Designing a nanobody against a 4Fe-4S ferredoxin-type protein

The target, a 4Fe-4S ferredoxin-type domain-containing protein: MRVDGTFIGVQVDDAAAQDGAIAAKLTEVCPVDIFADAGGTVQVVEGNVDECVLCRLCMDATPAGTVTILKLYDDEATLA

The starting nanobody, numbered sequentially along the chain: QVQLVESGGGLVQAGGSLRLSCAASGFTSVIQLMAWYRQAPGKEREWVAAILVSRDRPRYADSVKGRFTISRDNAKNTVYLQMNSLKPEDTAVYYCNVDAGYGHFHVEYYWGQGTQVTVSA

The two are predicted to dock like this:
């Protein structure tokens, strides 16, 4: 799944988005509440996406490839 | 030149307390988030706590919530981790991590060298 704000795009692996443990972890770690747990699935809260501060917590707390953060102002370069 | 100076680690008995410090200096951009990670022998490094500087907003891993408190001194770019009710499972090398940038346009990541925390039964 992918949800874009003006400056930031958030992408979550489709299979991982159905994992209740992933939904809980992403909700726990994001300091600006980009993620929510929608009945055991990942919800990306569109209104909060541009609040991202590029902290990498969501990427660090989940398996590699679970979350991708895109800098839309930089030709969609991924946050490494 | 960027520096992260960690201190406060040591040996403590279960139920005890320690306070870790990480003083950050030499950054050319705005510090946005300060965090603590830990790595026990034979395990992957795991996130422990973070504080969002702009909102003074802490976040905690479930394993430490209620026992650990992250805080910072705004004037000194120093982050603290107060660790109470320590358990042997908290034994690890604790790493300071600092994220700096200008909102979404530039991000610098720095890691400290780590400080050992050992909790005996």
């Amino acid at each position: 799944m992918r949800v874009d704000g003006t400056f930031i795009g958030v992408q979550v692996d489709d299979a991982a988005a159905q994992d209740g443990a992933i939904a809980a972890k992403l909700t726990e770690v994001c300091p600006v509440d980009i993620f929510a747990d929608a009945g055991g699935t990942v919800q990306v809260v569109e209104g909060n996406v541009d609040e991202c501060v590029l902290c990498r917590l969501c990427m660090d707390a989940t398996p590699a490839g679970t979350v991708t953060i895109l800098k839309l102002y930089d030709d969609e370069a991924t946050l490494a | 030149q960027v520096q992260l100076v960690e201190s406060g680690g040591g040996l403590v008995q279960a139920g005890g307390s320690l306070r870790l410090s990480c003083a950050a200096s030499g950054f050319t951009s705005v510090i946005q988030l300060m965090a603590w990670y830990r790595q026990a022998p034979g395990k992957e490094r795991e996130w422990v706590a973070a504080i969002l500087v702009s909102r003074d907003r802490p976040r905690y891993a479930d394993s430490v919530k209620g026992r650990f408190t992250i805080s910072r001194d705004n004037a000194k770019n120093t982050v603290y981790l107060q660790m109470n009710s320590l358990k042997p499972e908290d034994t690890a090398v604790y790493y300071c991590n600092v994220d700096a940038g200008y909102g979404h346009f530039h991000v610098e990541y720095y890691w400290g060298q780590g400080t050992q925390v050992t909790v005996s039964a």

All structures and binding effects described here are computed, and none has been measured.

1. What happens when the nanobody takes R55W in CDR2 and G103A in CDR3? Prediction: The mutant binds worse. Arg55 originally forms a salt bridge with the target's Glu51, which tryptophan cannot replace, while Gly103 only grazes the target's Val53. The mutant has no reliable modelled position on the target, and either substitution could be responsible.

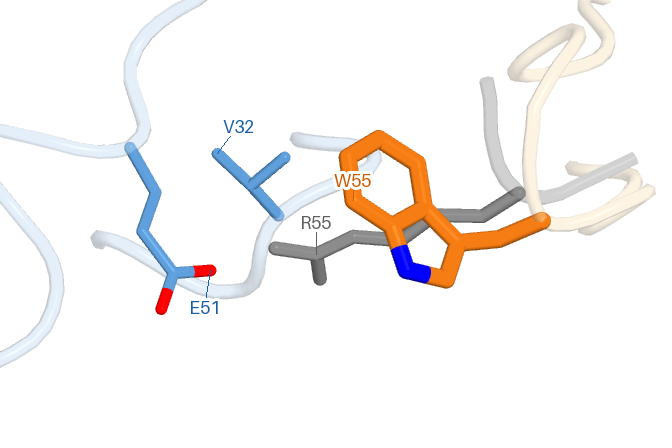
R55W near the target's Val32 and Glu51, with the old side chain in gray, the new one in orange and target residues in blue. In every panel, a dashed line is a polar contact in that particular model; the description keeps to bonds found in a majority of the models.

2. How does L52N in CDR2 fare alongside F105I and Y109L in CDR3? Prediction: Affinity decreases. In the working design, Leu52 rests on the target's Pro31 and Val53, Phe105 meets its Tyr73, and Tyr109 lies against its Arg56 while hydrogen bonding to its Leu54 backbone. Trading a greasy side chain for a polar one and removing two rings may cost too much; the resulting pose is uncertain.

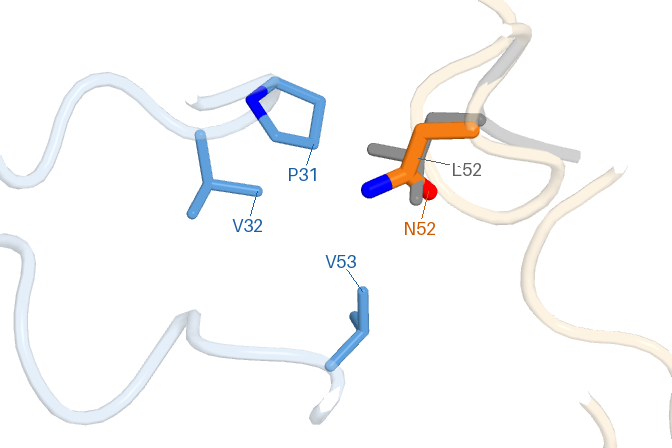
L52N, laid onto the earlier design's pose, with the target's Pro31, Val32 and Val53.

3. What about R59Q in CDR2 with Y109L? Prediction: This is a poorer binder. Arg59 touches the target's Pro31, hydrogen bonds to its Cys30 backbone and pairs with its Asp33. Glutamine lacks the charge for that pairing, and leucine lacks the hydroxyl of Tyr109. With no trustworthy pose, the two effects cannot be separated.

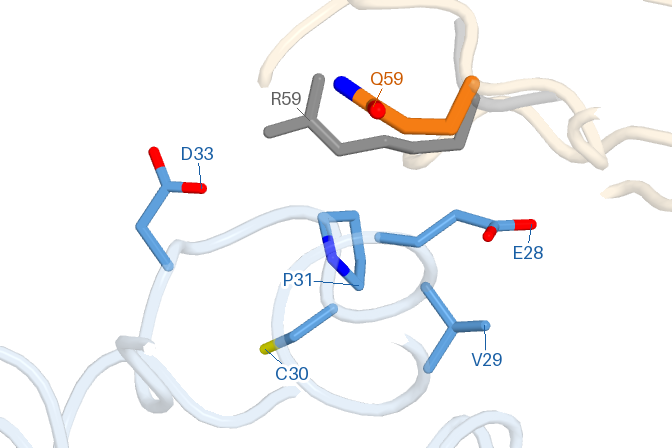
R59Q, laid onto the earlier design's pose, with the target's Glu28, Val29, Cys30, Pro31 and Asp33.

4. Do L52P, F105L and Y109N together change the picture? Prediction: They bring a loss. All three shrink side chains that lie against the target, at Pro31 and Val53, at Tyr73, and at Arg56 respectively, and proline may also distort CDR2. The mutant settles into no convincing arrangement, so no single substitution can be blamed.

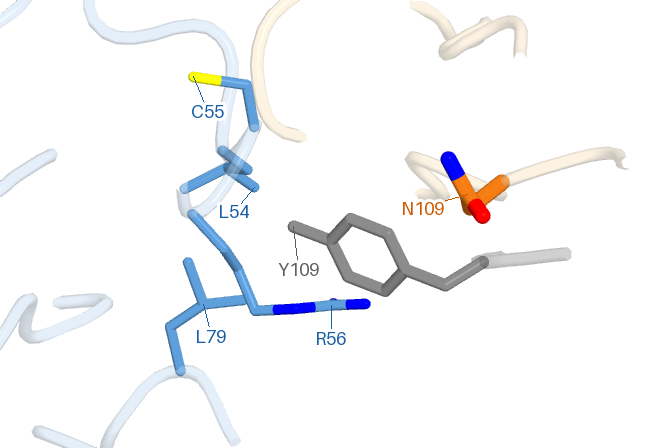
Y109N with the target's Leu54, Cys55, Arg56 and Leu79.

5. What does H104L do on its own in CDR3? Prediction: It binds worse. His104 nestles among the target's Phe7, Ile8, Cys52 and Tyr73 and hydrogen bonds to the backbone at Asp50 and Cys52. Leucine's side chain cannot form such bonds, and the modelled pose becomes unreliable. This site probably needs a polar group as well as bulk.

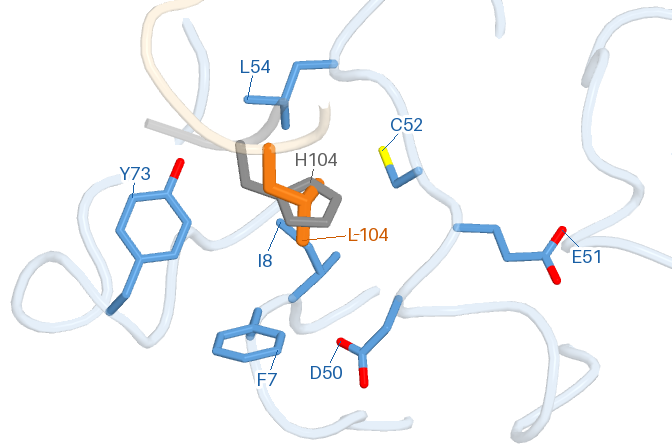
H104L with the target's Phe7, Ile8, Asp50, Cys52 and Tyr73.

6. And R59P combined with D99V and H104R in CDR3? Prediction: Affinity increases greatly. Pro59 gives up arginine's contacts and sits against the target's Glu28 and Val29. Val99 touches the target's Cys55 as aspartate did, but without a charge. Arg104 keeps the hydrogen bonds to the target's Asp50 and Tyr73, loses Cys52 and reaches Leu54, bringing positive charge to an acidic neighborhood.

Elsewhere, the nanobody's Arg57 loses a hydrogen bond to the target's Pro31, and its Asp62 no longer crowds the like-charged Glu28. The credit belongs to the three substitutions jointly, and all enter the working design.

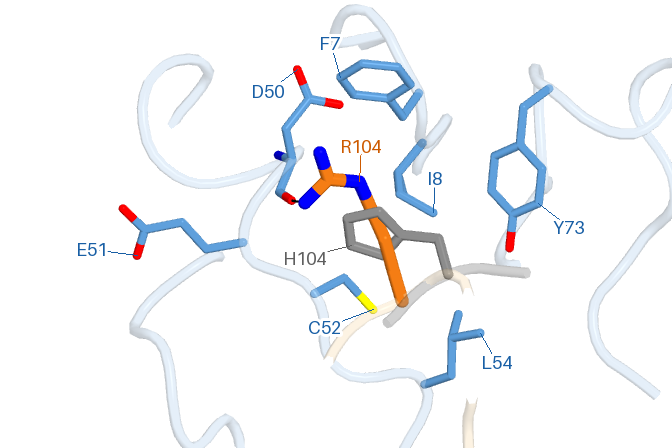
H104R with the target's Phe7, Ile8, Asp50, Leu54 and Tyr73.

7. How does P59A compare? Prediction: The mutant is a poorer binder. Proline's ring fits against the target's Glu28 and Val29, whereas alanine only brushes them. The lost contact, and perhaps lost backbone rigidity, would explain the result. Pro59 stays.

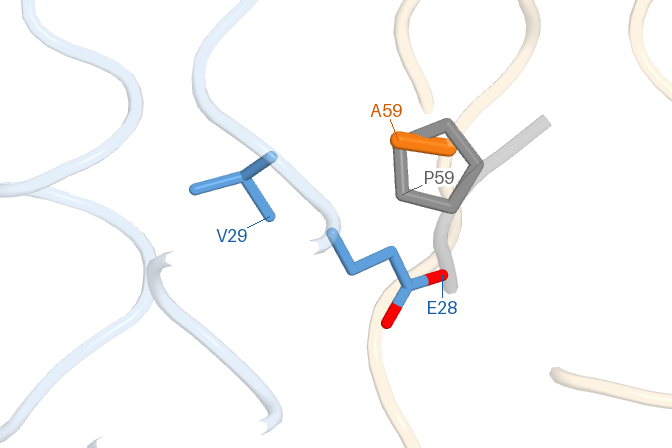
P59A with the target's Glu28 and Val29.

8. What is the effect of V107P in CDR3? Prediction: Binding is about the same. Valine and proline both lean on the target's Leu54, which suggests that either compact nonpolar side chain will serve. The working design keeps Val107.

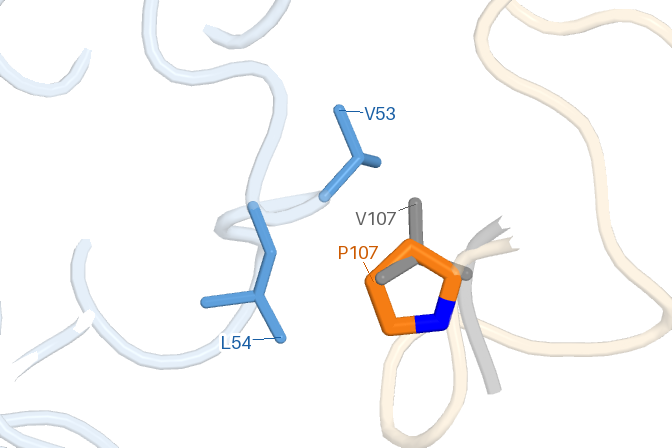
V107P with the target's Val53 and Leu54.

9. What does F105M do alone? Prediction: Affinity is essentially unchanged. Phe105 now touches the target's Phe7 and Tyr73, and methionine retains only Tyr73, while the nanobody's Arg55 picks up a hydrogen bond to the target's Thr27 backbone. An aromatic ring seems dispensable here, though Phe105 stays in the working design.

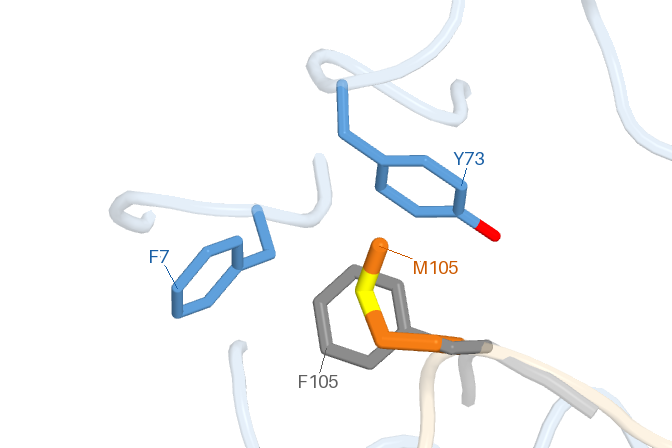
F105M with the target's Phe7 and Tyr73.

10. How does the interface respond to L33V in CDR1? Prediction: The mutant binds better. Valine meets the target's Cys55 and Leu57 just as leucine does, and the nanobody's Arg55 gains contact with the target's Pro31. The shorter side chain may let the surfaces settle together, although the contacts alone do not establish that. Val33 is carried forward.

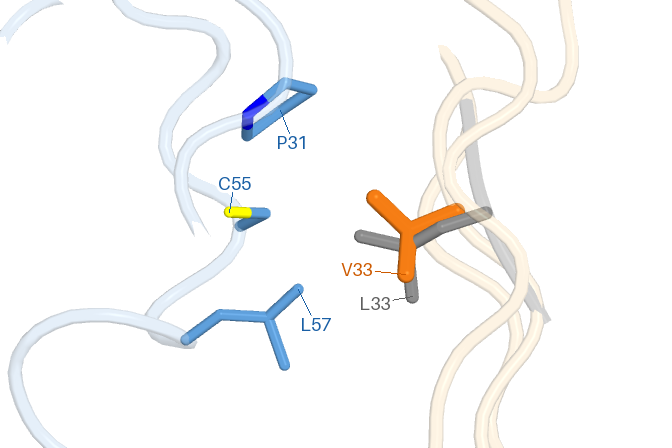
L33V with the target's Pro31, Cys55 and Leu57.

11. What follows from pairing V99I with Y109V? Prediction: Affinity decreases. Ile99 preserves the contact with the target's Cys55, but Val109 loses tyrosine's hold on Leu54 and Arg56, including the backbone hydrogen bond. The nanobody's Gln32 also leaves Val53, and its Arg45 approaches the like-charged Arg56. New contacts from its Val33 to Pro31 and its Arg55 to Thr27 apparently do not compensate. Losing tyrosine is the likelier cause, though it is not isolated.

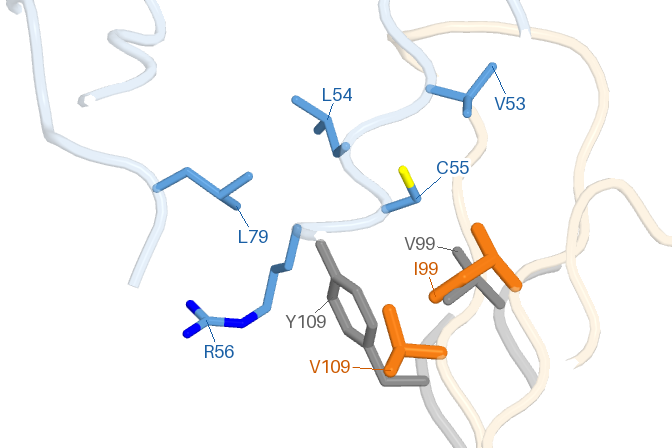
V99I and Y109V with the target's Val53, Leu54, Cys55 and Arg56.

12. What if V33L and R104H restore two starting residues? Prediction: The result is a loss. Leu33 still meets the target's Cys55 and Leu57, and His104 regains a hydrogen bond to its Cys52 backbone. However, the nanobody's Gln32 and Leu52 slip away from the target's Val53 and Val29. Undoing L33V could account for the loss, so this says little about histidine versus arginine.

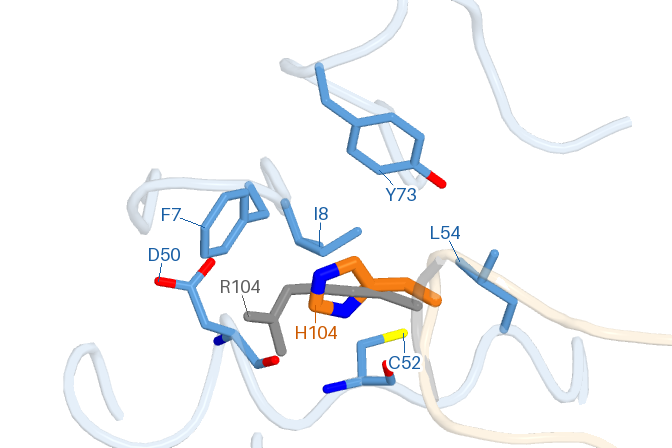
R104H with the target's Phe7, Ile8, Asp50, Cys52 and Tyr73.

13. How do L52F and F105I perform together? Prediction: The mutant binds worse. Phe52 keeps the target's Pro31 but exchanges Val29 for Leu57. The nanobody's Val33 loses that same Leu57, and its Ser54 loses a hydrogen bond to Pro31, as though the ring were crowding its neighbors. Ile105 makes no lasting contact where phenylalanine reached the target's Phe7 and Tyr73. Either change could be at fault.

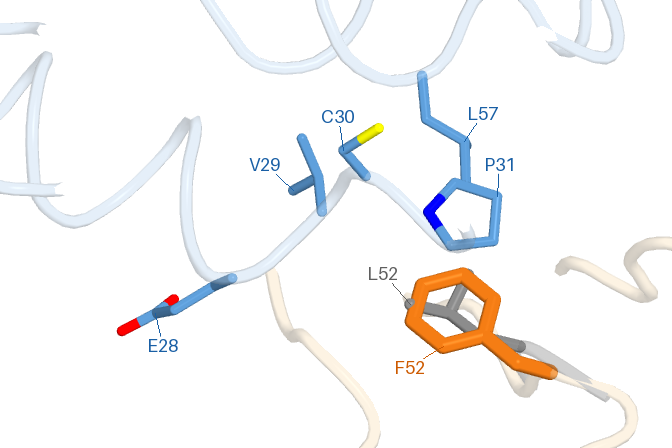
L52F with the target's Val29, Pro31 and Leu57.

14. Where does R55Y with F105M lead? Prediction: To a large loss. In the working design, Arg55 lies on the target's Pro31, hydrogen bonds to its Cys30 backbone and forms a salt bridge with its Asp33. Tyrosine merely skims Asp33, and the nanobody's Leu52 and Ser54 lose contacts too. Met105 again keeps only the target's Tyr73. Since F105M was neutral earlier, removing arginine is probably the main cost.

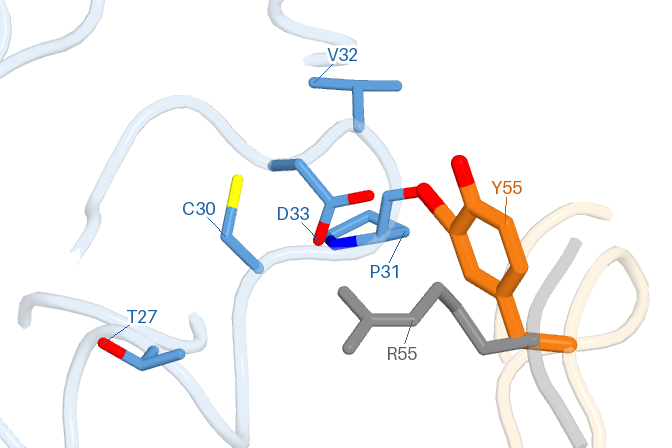
R55Y with the target's Cys30, Pro31 and Asp33.

15. What does G103D do in company with V33L and R104H? Prediction: This is a far poorer binder. Leu33 and His104 keep broadly the contacts of the residues they replace, but Asp103 finds no stable partner where glycine grazed the target's Val53. The framework's Trp47 also loses the target's Asp60. The other two substitutions cost less in mutant 12, which implicates aspartate, perhaps through repulsion from the target's Asp50 and Glu51 or reduced loop flexibility.

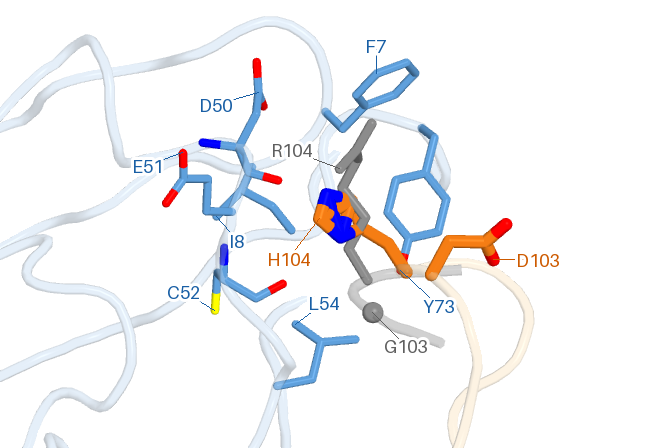
R104H and G103D with the target's Phe7, Asp50, Glu51 and Tyr73.

16. What comes of Q32H in CDR1 with F105L? Prediction: The pair gives a gain. His32 lies against the target's Val53 as glutamine did, and Leu105 touches both Phe7 and Tyr73 as phenylalanine did. A subtly closer fit is possible, but these unchanged partners neither explain the gain nor assign it to one substitution. Both are kept.

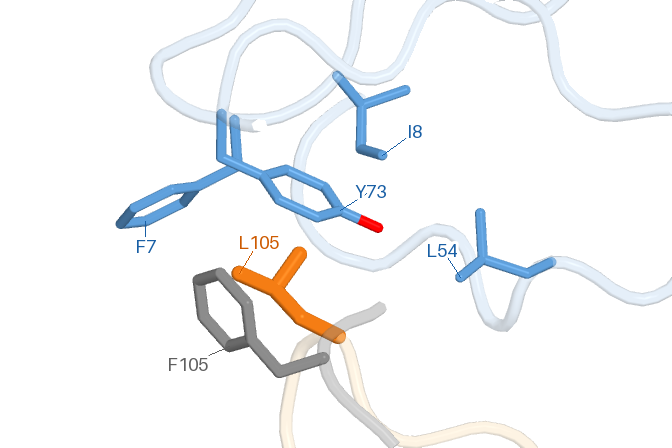
F105L with the target's Phe7, Ile8, Leu54 and Tyr73.

Mutant 16 is the best design overall. It carries Q32H, L33V, R59P, D99V, H104R and F105L, has a confidently modelled interface, and is predicted to bind far better than the starting nanobody.

Its sequence is: QVQLVESGGGLVQAGGSLRLSCAASGFTSVIHVMAWYRQAPGKEREWVAAILVSRDRPPYADSVKGRFTISRDNAKNTVYLQMNSLKPEDTAVYYCNVVAGYGRLHVEYYWGQGTQVTVSA

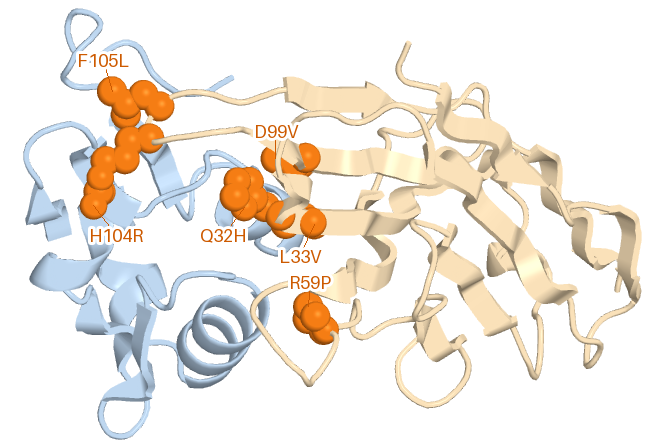
The final complex, with the target in pale blue, the nanobody in pale orange and side chains that differ from the start as orange spheres.

So what does this target want from a binder? The predictions favor modestly sized nonpolar side chains over its hydrophobic surface: Val33 and Val99 at the target's Cys55, Leu52 at its Val29 and Pro31, Pro59 at its Glu28 and Val29, and valine or proline at position 107 against its Leu54. The nanobody's Leu105 covers the target's Phe7 and Tyr73, and its His32 covers Val53. In the framework, Trp47 spans the target's Val29, Leu57, Asp60 and Ala61, and Tyr37 hydrogen bonds to Asp60.

Around that surface, the predictions favor positive charges and hydrogen bonds to the target's backbone. The nanobody's Arg55 pairs with the target's Asp33, and its Arg104 ends up pairing with Glu51 while bonding to the Asp50 backbone. Its Tyr109 bonds to the target's Leu54 backbone and rests against Arg56; every mutant replacing it is a poorer predicted binder, though each carries other changes too.

On their own, leucine at nanobody positions 33 or 104 and alanine at 59 are disfavored. Evidence from combined substitutions also argues against an aromatic residue at 55, aspartate at 103 and, more tentatively, replacing Leu52 or putting isoleucine at 105.